# Designing a minibinder for a YhcG N-terminal domain-containing protein

The target is a YhcG N-terminal domain-containing protein from the FCB group of bacteria.

Target sequence: MKMDEISKREDSLFEHVSKLIDEARKHVKTTIDTTMVYTYYGVGKYIVVDEQQGYARAKYGKTVLRNLSKKLTERYGKGWSVETLTAARKFYQIYSEGKIANTVYEIQENADIHFTLSWSHYLILMRIANQNERNFYEIECYKQNWSVRQLQRQYNSSLYERWSGLLSLKKMRN

Starting binder sequence: QEVSESEFARPIKILLLFLEMLAKIISNNDDDDDDDDGAIQERTFEAFKEFFGDDDDDYDPEELRPYFNFLYFLYKLKKNQ

The two are predicted to dock like this:
């Protein structure tokens, strides 16, 4: 085998293996993101259900989350702070009403809870108080495959306001 | 094809094995077998950042921390079996 042919085969092998590794990294990240988001949704659900029971008994307090955080941290390590649990609670409260259906990808009229973004994306989206604006950024983020930083940049640039103006112009056409 | 989730579950298994190796190496450098698991987790994260981080991709390495903490949680679930 000539040296030029060996070098070309080695370069082609490296390129194929490198692409496979990059695809594997992306797939692992996507799988972890999906698992993370659904886990935090479930954690939020249990916290809200427990609060409802504690409210009924007038015994719920701020120490419940602190104690839960302490126990989870002792058993599972860092990543179960009170801040994380509070965010999980808010995430369930926002998305459990079925108002955040992933309409871009569904024909069904009934809302199915589908989470297409990472936890870090949802942490940003939860800061947006207006539900229509939040839904817009969630949909666009998925369609455009935005990173967390790109989502932040687009929100900071008031994209929703410009999109609303384009919708007004579209209604004036045909 | 994409219907077989087992084809794409293999990278997750490899990553969990890699994490297990890193955590064992880090914990074995201590004289005390009851080491602070938080310190082990933090040092393991530092090694994890070098494997998955890229200085030129406009990534803040701390953006990896929630992913790593969740992956470490999965590792702890497996270890506690």
């Amino acid at each position: 085998m000539k040296m030029d042919e060996i070098s070309k085969r080695e370069d082609s092998l490296f390129e194929h293996v490198s692409k496979l590794i990059d695809e594997a990294r992306k797939h692992v990240k996507t799988t972890i993101d999906t698992t993370m988001v659904y886990t935090y949704y479930g954690v939020g659900k249990y916290i809200v259900v427990d609060e409802q029971q504690g409210y009924a008994r007038a015994k719920y307090g701020k120490t419940v989350l602190r104690n839960l955080s302490k126990k989870l941290t002792e058993r599972y390590g860092k990543g179960w702070s009170v801040e994380t649990l509070t965010a999980a609670r808010k995430f369930y409260q926002i998305y459990s009403e079925g108002k955040i259906a992933n309409t871009v990808y569904e024909i069904q009229e009934n809302a199915d809870i589908h989470f297409t973004l990472s936890w870090s994306h949802y942490l940003i989206l939860m800061r947006i108080a207006n539900q229509n604006e939040r839904n817009f950024y969630e949909i666009e983020c998925y369609k455009q495959n935005w990173s967390v930083r790109q989502l932040q940049r687009q929100y900071n640039s008031s994209l929703y306001e410009r999109w609303s103006g384009l919708l007004s112009l579209k209604k004036m056409r045909n | 094809q994409e219907v077989s989730e087992s084809e794409f579950a293999r990278p997750i298994k490899i990553l969990l094995l890699f994490l297990e190796m890193l955590a064992k190496i880090i914990s074995n450098n201590d004289d005390d077998d009851d080491d602070d698991d938080g310190a082990i987790q933090e040092r393991t994260f530092e090694a994890f950042k070098e494997f998955f981080g890229d200085d030129d991709d406009d990534y803040d390495p701390e953006e990896l921390r929630p992913y790593f903490n969740f992956l470490y949680f999965l590792y702890k679930l497996k270890k506690n079996q």

All structures and binding effects here are predicted rather than measured, and they could be mistaken.

## Candidate 1

Q: In which direction does the binder mutation Ile12Leu move binding, relative to the incumbent (the best design so far)?

A: Neither way, by prediction. Ile12, in the binder's first helix, packs against target Thr31, whereas leucine only grazes Thr31 and Ile32. Binder Asp58 also picks up contact with target Arg149. The starting design remains the incumbent.

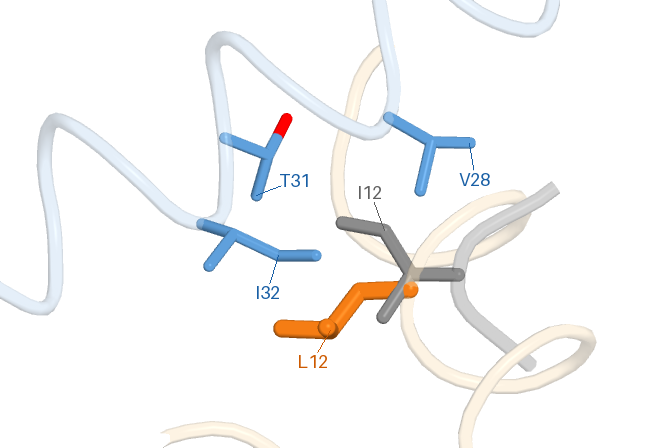
Ile12Leu beside target Val28, Thr31 and Ile32, with the old side chain gray, the new one orange and target residues blue. Only one of the repeated predictions is pictured each time, with dashes for its possible hydrogen bonds; the text follows the consensus of the predictions, so the two can differ.

## Candidate 2

Q: Is this binder improved by Asp60Glu?

A: It appears not; predicted binding is about the same. This loop aspartate only brushes target Arg149. Glutamate preserves its charge, but the model cannot place the variant reliably. The incumbent stays.

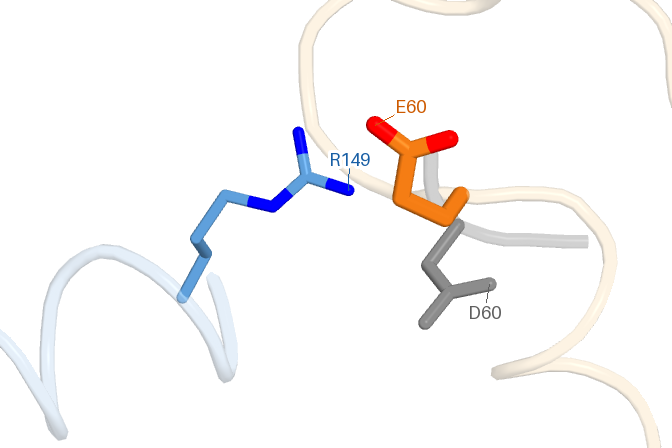
Asp60Glu near target Arg149.

## Candidate 3

Q: Would the Phe8Met and Leu77Asn variant bind better or worse than the incumbent?

A: Worse, the model predicts, so both are dropped. Phe8, in the first helix, has no consistent target contact, while Leu77, in the third, rests on target Tyr76. A polar asparagine may cover that ring poorly, but the variant's placement is uncertain and either mutation could be responsible.

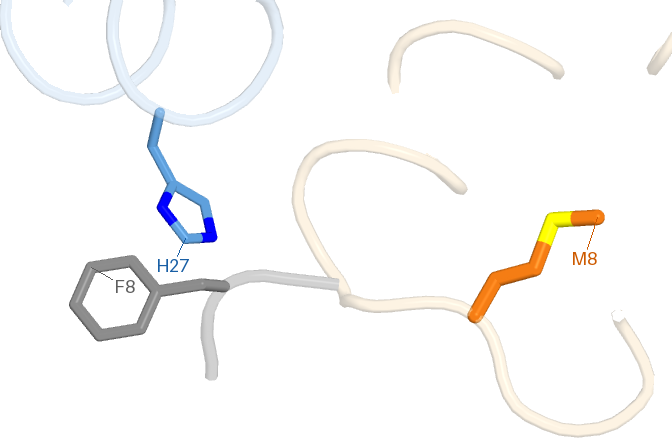
Phe8Met near target His27, with the variant overlaid on the earlier pose.

## Candidate 4

Q: Weaker or stronger: the binder with Tyr67Arg?

A: Stronger, by prediction, and it becomes the incumbent. Tyr67, in the third helix, hydrogen-bonds to target Lys29 and Ser118 and packs against both and against Asp33. Arginine instead forms a salt bridge with Asp33 and lies against Ile32. Pairing with the acid probably outweighs the lost hydrogen bonds.

Elsewhere, binder Leu15 takes over from Ile12 on target Thr31, and binder Phe52 settles against target Val28 and Lys29.

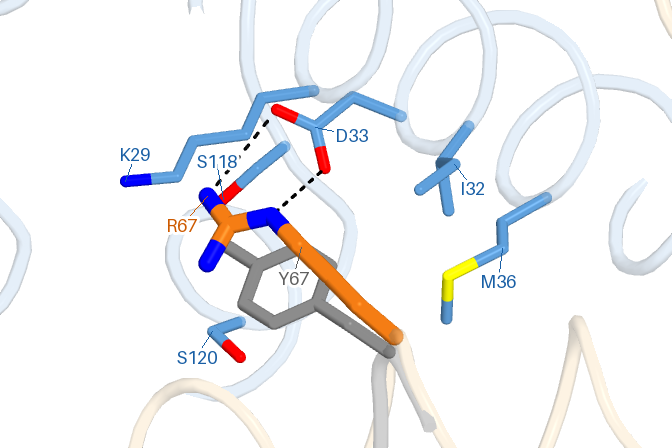
Tyr67Arg among target Lys29, Ile32, Asp33, Met36, Ser118 and Ser120.

## Candidate 5

Q: Do Leu15Trp and Lys76Phe together bring about stronger binding?

A: No, predicted binding weakens sharply, and neither is kept. In the incumbent, first-helix Leu15 sits on target Thr31, and third-helix Lys76 on target Tyr76. The variant has no dependable pose. One of the bulky rings may crowd the interface, though this pair cannot show which.

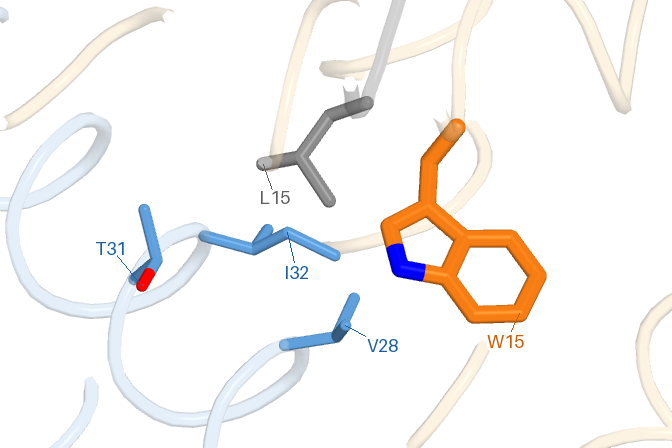
Leu15Trp beside target Val28, Thr31 and Ile32.

## Candidate 6

Q: Could you tell me whether Phe73Val makes this a weaker binder?

A: Yes, it is predicted to be weaker and is set aside. Phe73, in the third helix, packs against the target's aromatic Tyr76 and Trp80. Valine is hydrophobic too, but may be a poor substitute for a broad, flat ring. Its own contacts cannot be established with confidence.

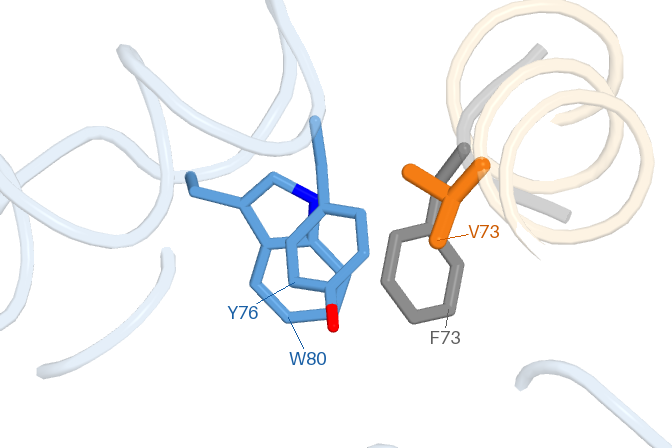
Phe73Val facing target Tyr76 and Trp80.

## Candidate 7

Q: In which direction does Phe73Ile move binding?

A: Downward, in the model, so Phe73 stays. Isoleucine still reaches target Tyr76 and Trp80 and adds Gly79. However, binder Gln41 and Glu42 lose their hydrogen bond and salt bridge to target Lys78, and binder Asp55 approaches the like-charged target Asp22. New packing by binder Phe8 and Glu63 apparently does not compensate. Together with valine, this suggests that shape matters at position 73 as well as hydrophobicity.

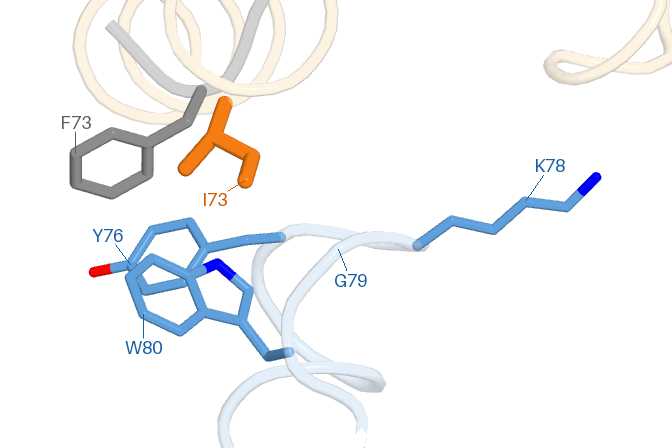
Phe73Ile among target Tyr76, Lys78, Gly79 and Trp80.

## Candidate 8

Q: Is this binder improved by Leu64Asp?

A: It appears not; predicted binding worsens greatly, and leucine is retained. Leu64, in the third helix, only skims target Lys29, and the variant cannot be placed reliably, so contacts do not explain the drop. Aspartate might disturb the binder's own packing or be repelled by target Asp33.

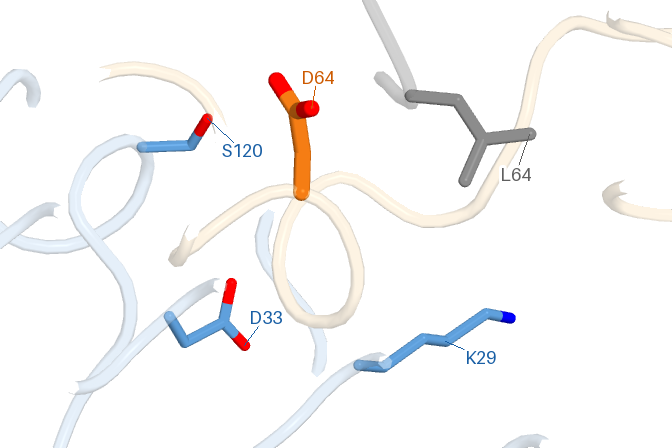
Leu64Asp near target Lys29, Asp33 and Ser120, with the variant overlaid on the earlier pose.

## Candidate 9

Q: Would the Pro11Ile and Ile12Gln variant bind better or worse than the incumbent?

A: Neither; the prediction is about the same, and the incumbent stays. In the first helix, Ile11 packs on target Thr31, which proline only grazes. Position 12 has no lasting contact with either side chain. Binder Leu15 gains target Thr35, while binder Asp58 loses a backbone hydrogen bond to target Arg149, so the changes may cancel.

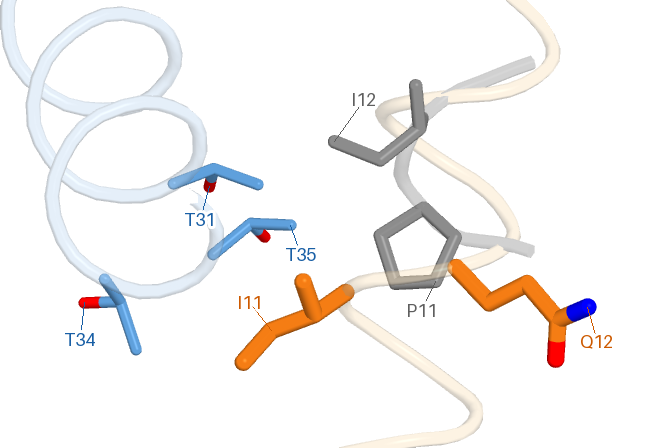
Pro11Ile and Ile12Gln near target Thr31, Thr34 and Thr35.

## Candidate 10

Q: Weaker or stronger: the binder with Phe73Lys?

A: Weaker, as modelled, and it is dropped. No trustworthy pose emerges. A flexible, charged side chain is probably ill suited to the aromatic patch of target Tyr76 and Trp80 that phenylalanine covers.

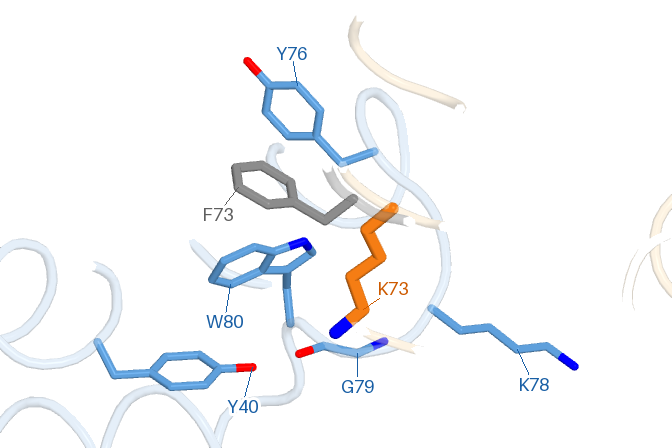
Phe73Lys near target Tyr40, Tyr76, Lys78, Gly79 and Trp80.

## Candidate 11

Q: Does Phe52Ile bring about stronger binding?

A: No; predicted binding roughly matches the incumbent's, and Phe52 stays. From the second helix, Phe52 packs on target Arg25, Val28 and Lys29, with a backbone hydrogen bond to Lys29. Isoleucine only brushes them, and binder Gln41 and Asn69 lose contacts at target Lys78 and Gly79. New packing may offset this, as binder Phe8, Leu15 and Phe48 reach target Tyr38, Thr35 and Ile32, respectively.

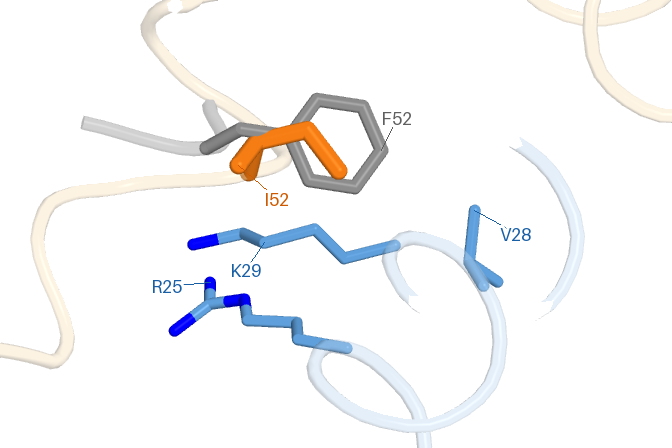
Phe52Ile beside target Arg25, Val28 and Lys29.

## Candidate 12

Q: Might Phe73Tyr make this a weaker binder?

A: Not weaker, just about equivalent in the prediction, so the incumbent stays. Tyrosine packs on target Tyr76 and Trp80 as phenylalanine does, which supports a preference for a ring here. Elsewhere, binder Ile12 and Gln41 gain contacts while Leu15 and Phe52 lose some.

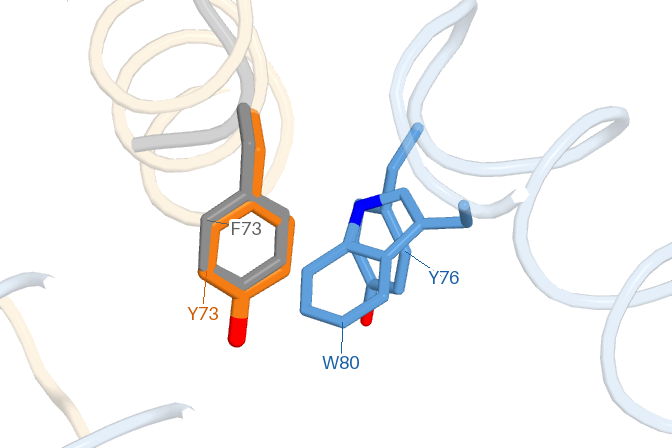
Phe73Tyr facing target Tyr76 and Trp80.

## Candidate 13

Q: In which direction does Pro66Met move binding?

A: Upward, by prediction, and it joins Arg67 in the new incumbent. Pro66, in the third helix, lies at the fringe of target Met36 and Ser120. The longer methionine reaches target Leu123, a hydrophobic contact that plausibly explains the gain; removing proline may also ease the helix. Binder Glu63 now packs on target Ser120, although its salt bridge and Asp58's backbone hydrogen bond to target Arg149 disappear.

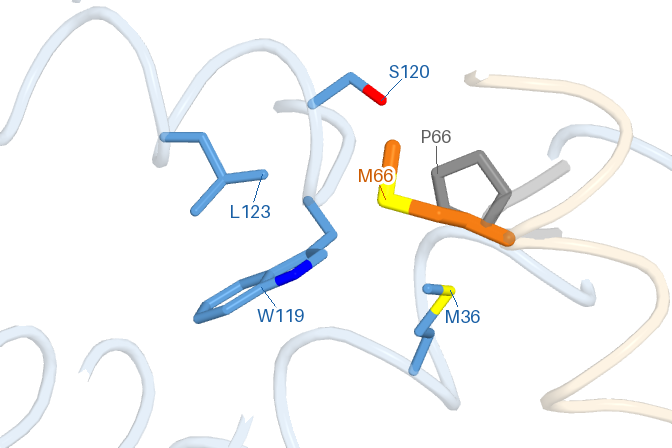
Pro66Met among target Met36, Trp119, Ser120 and Leu123.

## Candidate 14

Q: Is this binder improved by Leu15Gln and Phe73Trp?

A: It appears not; predicted binding worsens, and both are dropped. Gln15 keeps leucine's contacts with target Val28 and Ile32. Trp73 keeps target Tyr76 and Trp80 and adds Thr39, while binder Gln41 loses packing on target Lys78. A polar amide against hydrophobic residues may be costly, or tryptophan may be too large; the two effects cannot be separated.

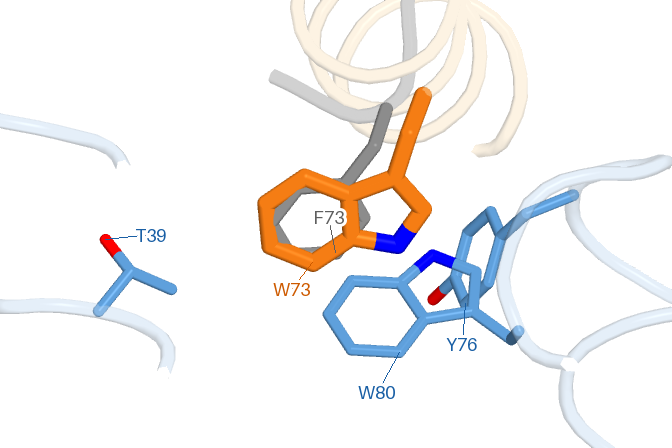
Phe73Trp beside target Thr39, Tyr76 and Trp80.

## Candidate 15

Q: Would the Pro11Asn variant bind better or worse than the incumbent?

A: Better, the model predicts, and it takes over. Both residues touch target Thr31, but the binder shifts. Its Phe8, Leu15 and Phe48 gain packing on target Tyr38, Thr35 and Ile32, while its Gln41 and Glu42 release target Lys78. The new seating may be the benefit. Still, similar gains accompany Phe52Ile without predicted improvement, and Pro11Ile with Ile12Gln also removes the proline to no net effect, so the cause is uncertain.

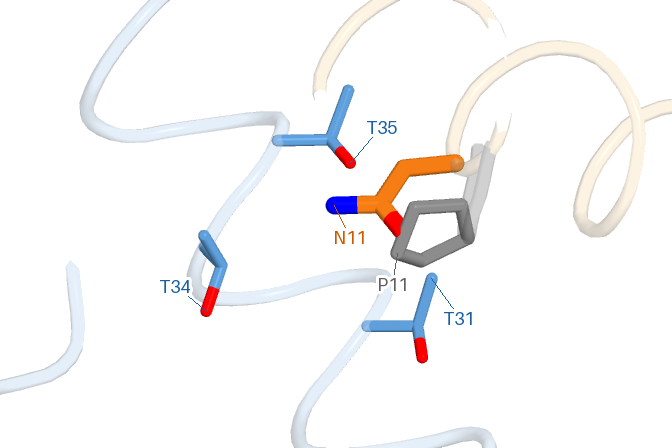
Pro11Asn near target Thr31, Thr34 and Thr35, with the earlier binder overlaid on the new pose.

## Candidate 16

Q: Weaker or stronger: the binder with Glu2Pro and Ile14Phe?

A: Stronger, by prediction, and both are kept. Pro2, in the opening loop, packs on target Tyr38, whereas glutamate only grazes target Asp112. In the first helix, Ile14 has no regular contact, but phenylalanine covers target His27, Val28 and Thr31. Binder Asp58 loses a hydrogen bond to target Ser147. Both mutations add nonpolar contact, and neither can be credited alone.

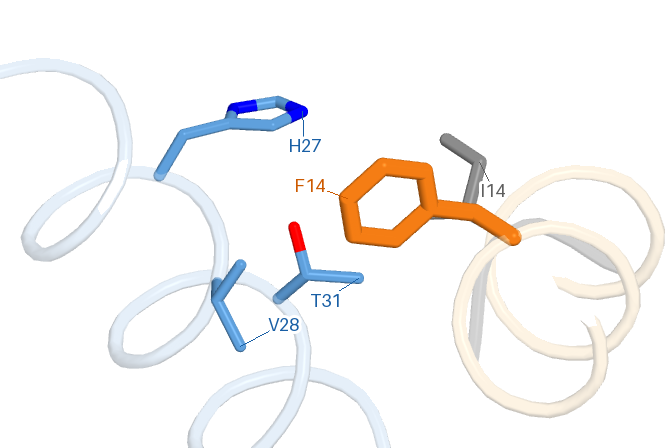
Ile14Phe beside target His27, Val28 and Thr31.

## What the predictions favor

The best design overall carries Glu2Pro, Pro11Asn, Ile14Phe, Pro66Met and Tyr67Arg. It is predicted to bind far better than the starting design, with a confidently modelled interface.

Final binder sequence: QPVSESEFARNIKFLLLFLEMLAKIISNNDDDDDDDDGAIQERTFEAFKEFFGDDDDDYDPEELRMRFNFLYFLYKLKKNQ

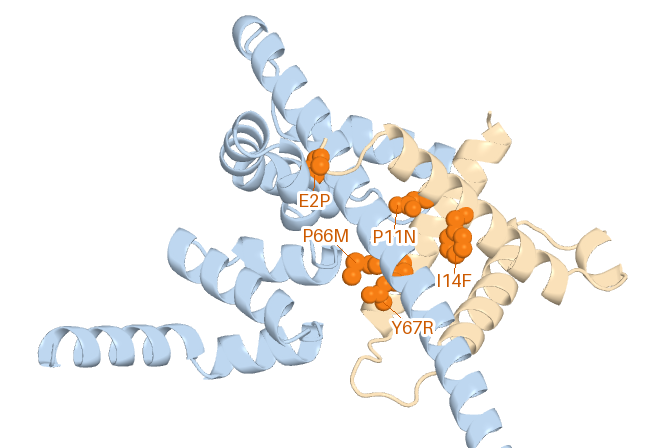
The final complex, with the target pale blue, the binder pale orange and side chains that differ from the start as orange spheres.

The predictions favor broad hydrophobic coverage of the target helix running from Arg25 to Thr39. Binder Phe8, Ile12, Phe14, Leu15, Phe18, Phe48, Phe51, Phe52, Phe70 and Leu71 supply it, with Pro2 and Val3 on target Tyr38 and the polar Asn11 on target Thr31.

At binder position 67, they favor arginine paired with target Asp33, despite the nearby target Lys29. At 73, they favor phenylalanine or tyrosine against target Tyr76 and Trp80, with binder Lys76 and Leu77 also covering that tyrosine. Methionine is preferred to proline at 66, although its contact with target Leu123 is not a steady feature of the final model. The salt bridges to target Lys78 and Arg149 appear dispensable.

The predictions argue against valine, isoleucine or lysine at binder position 73, and strongly against aspartate at 64. Replacing Leu15, Lys76 or Leu77 also calls for caution, though those mutations fare badly in pairs and are never tested alone.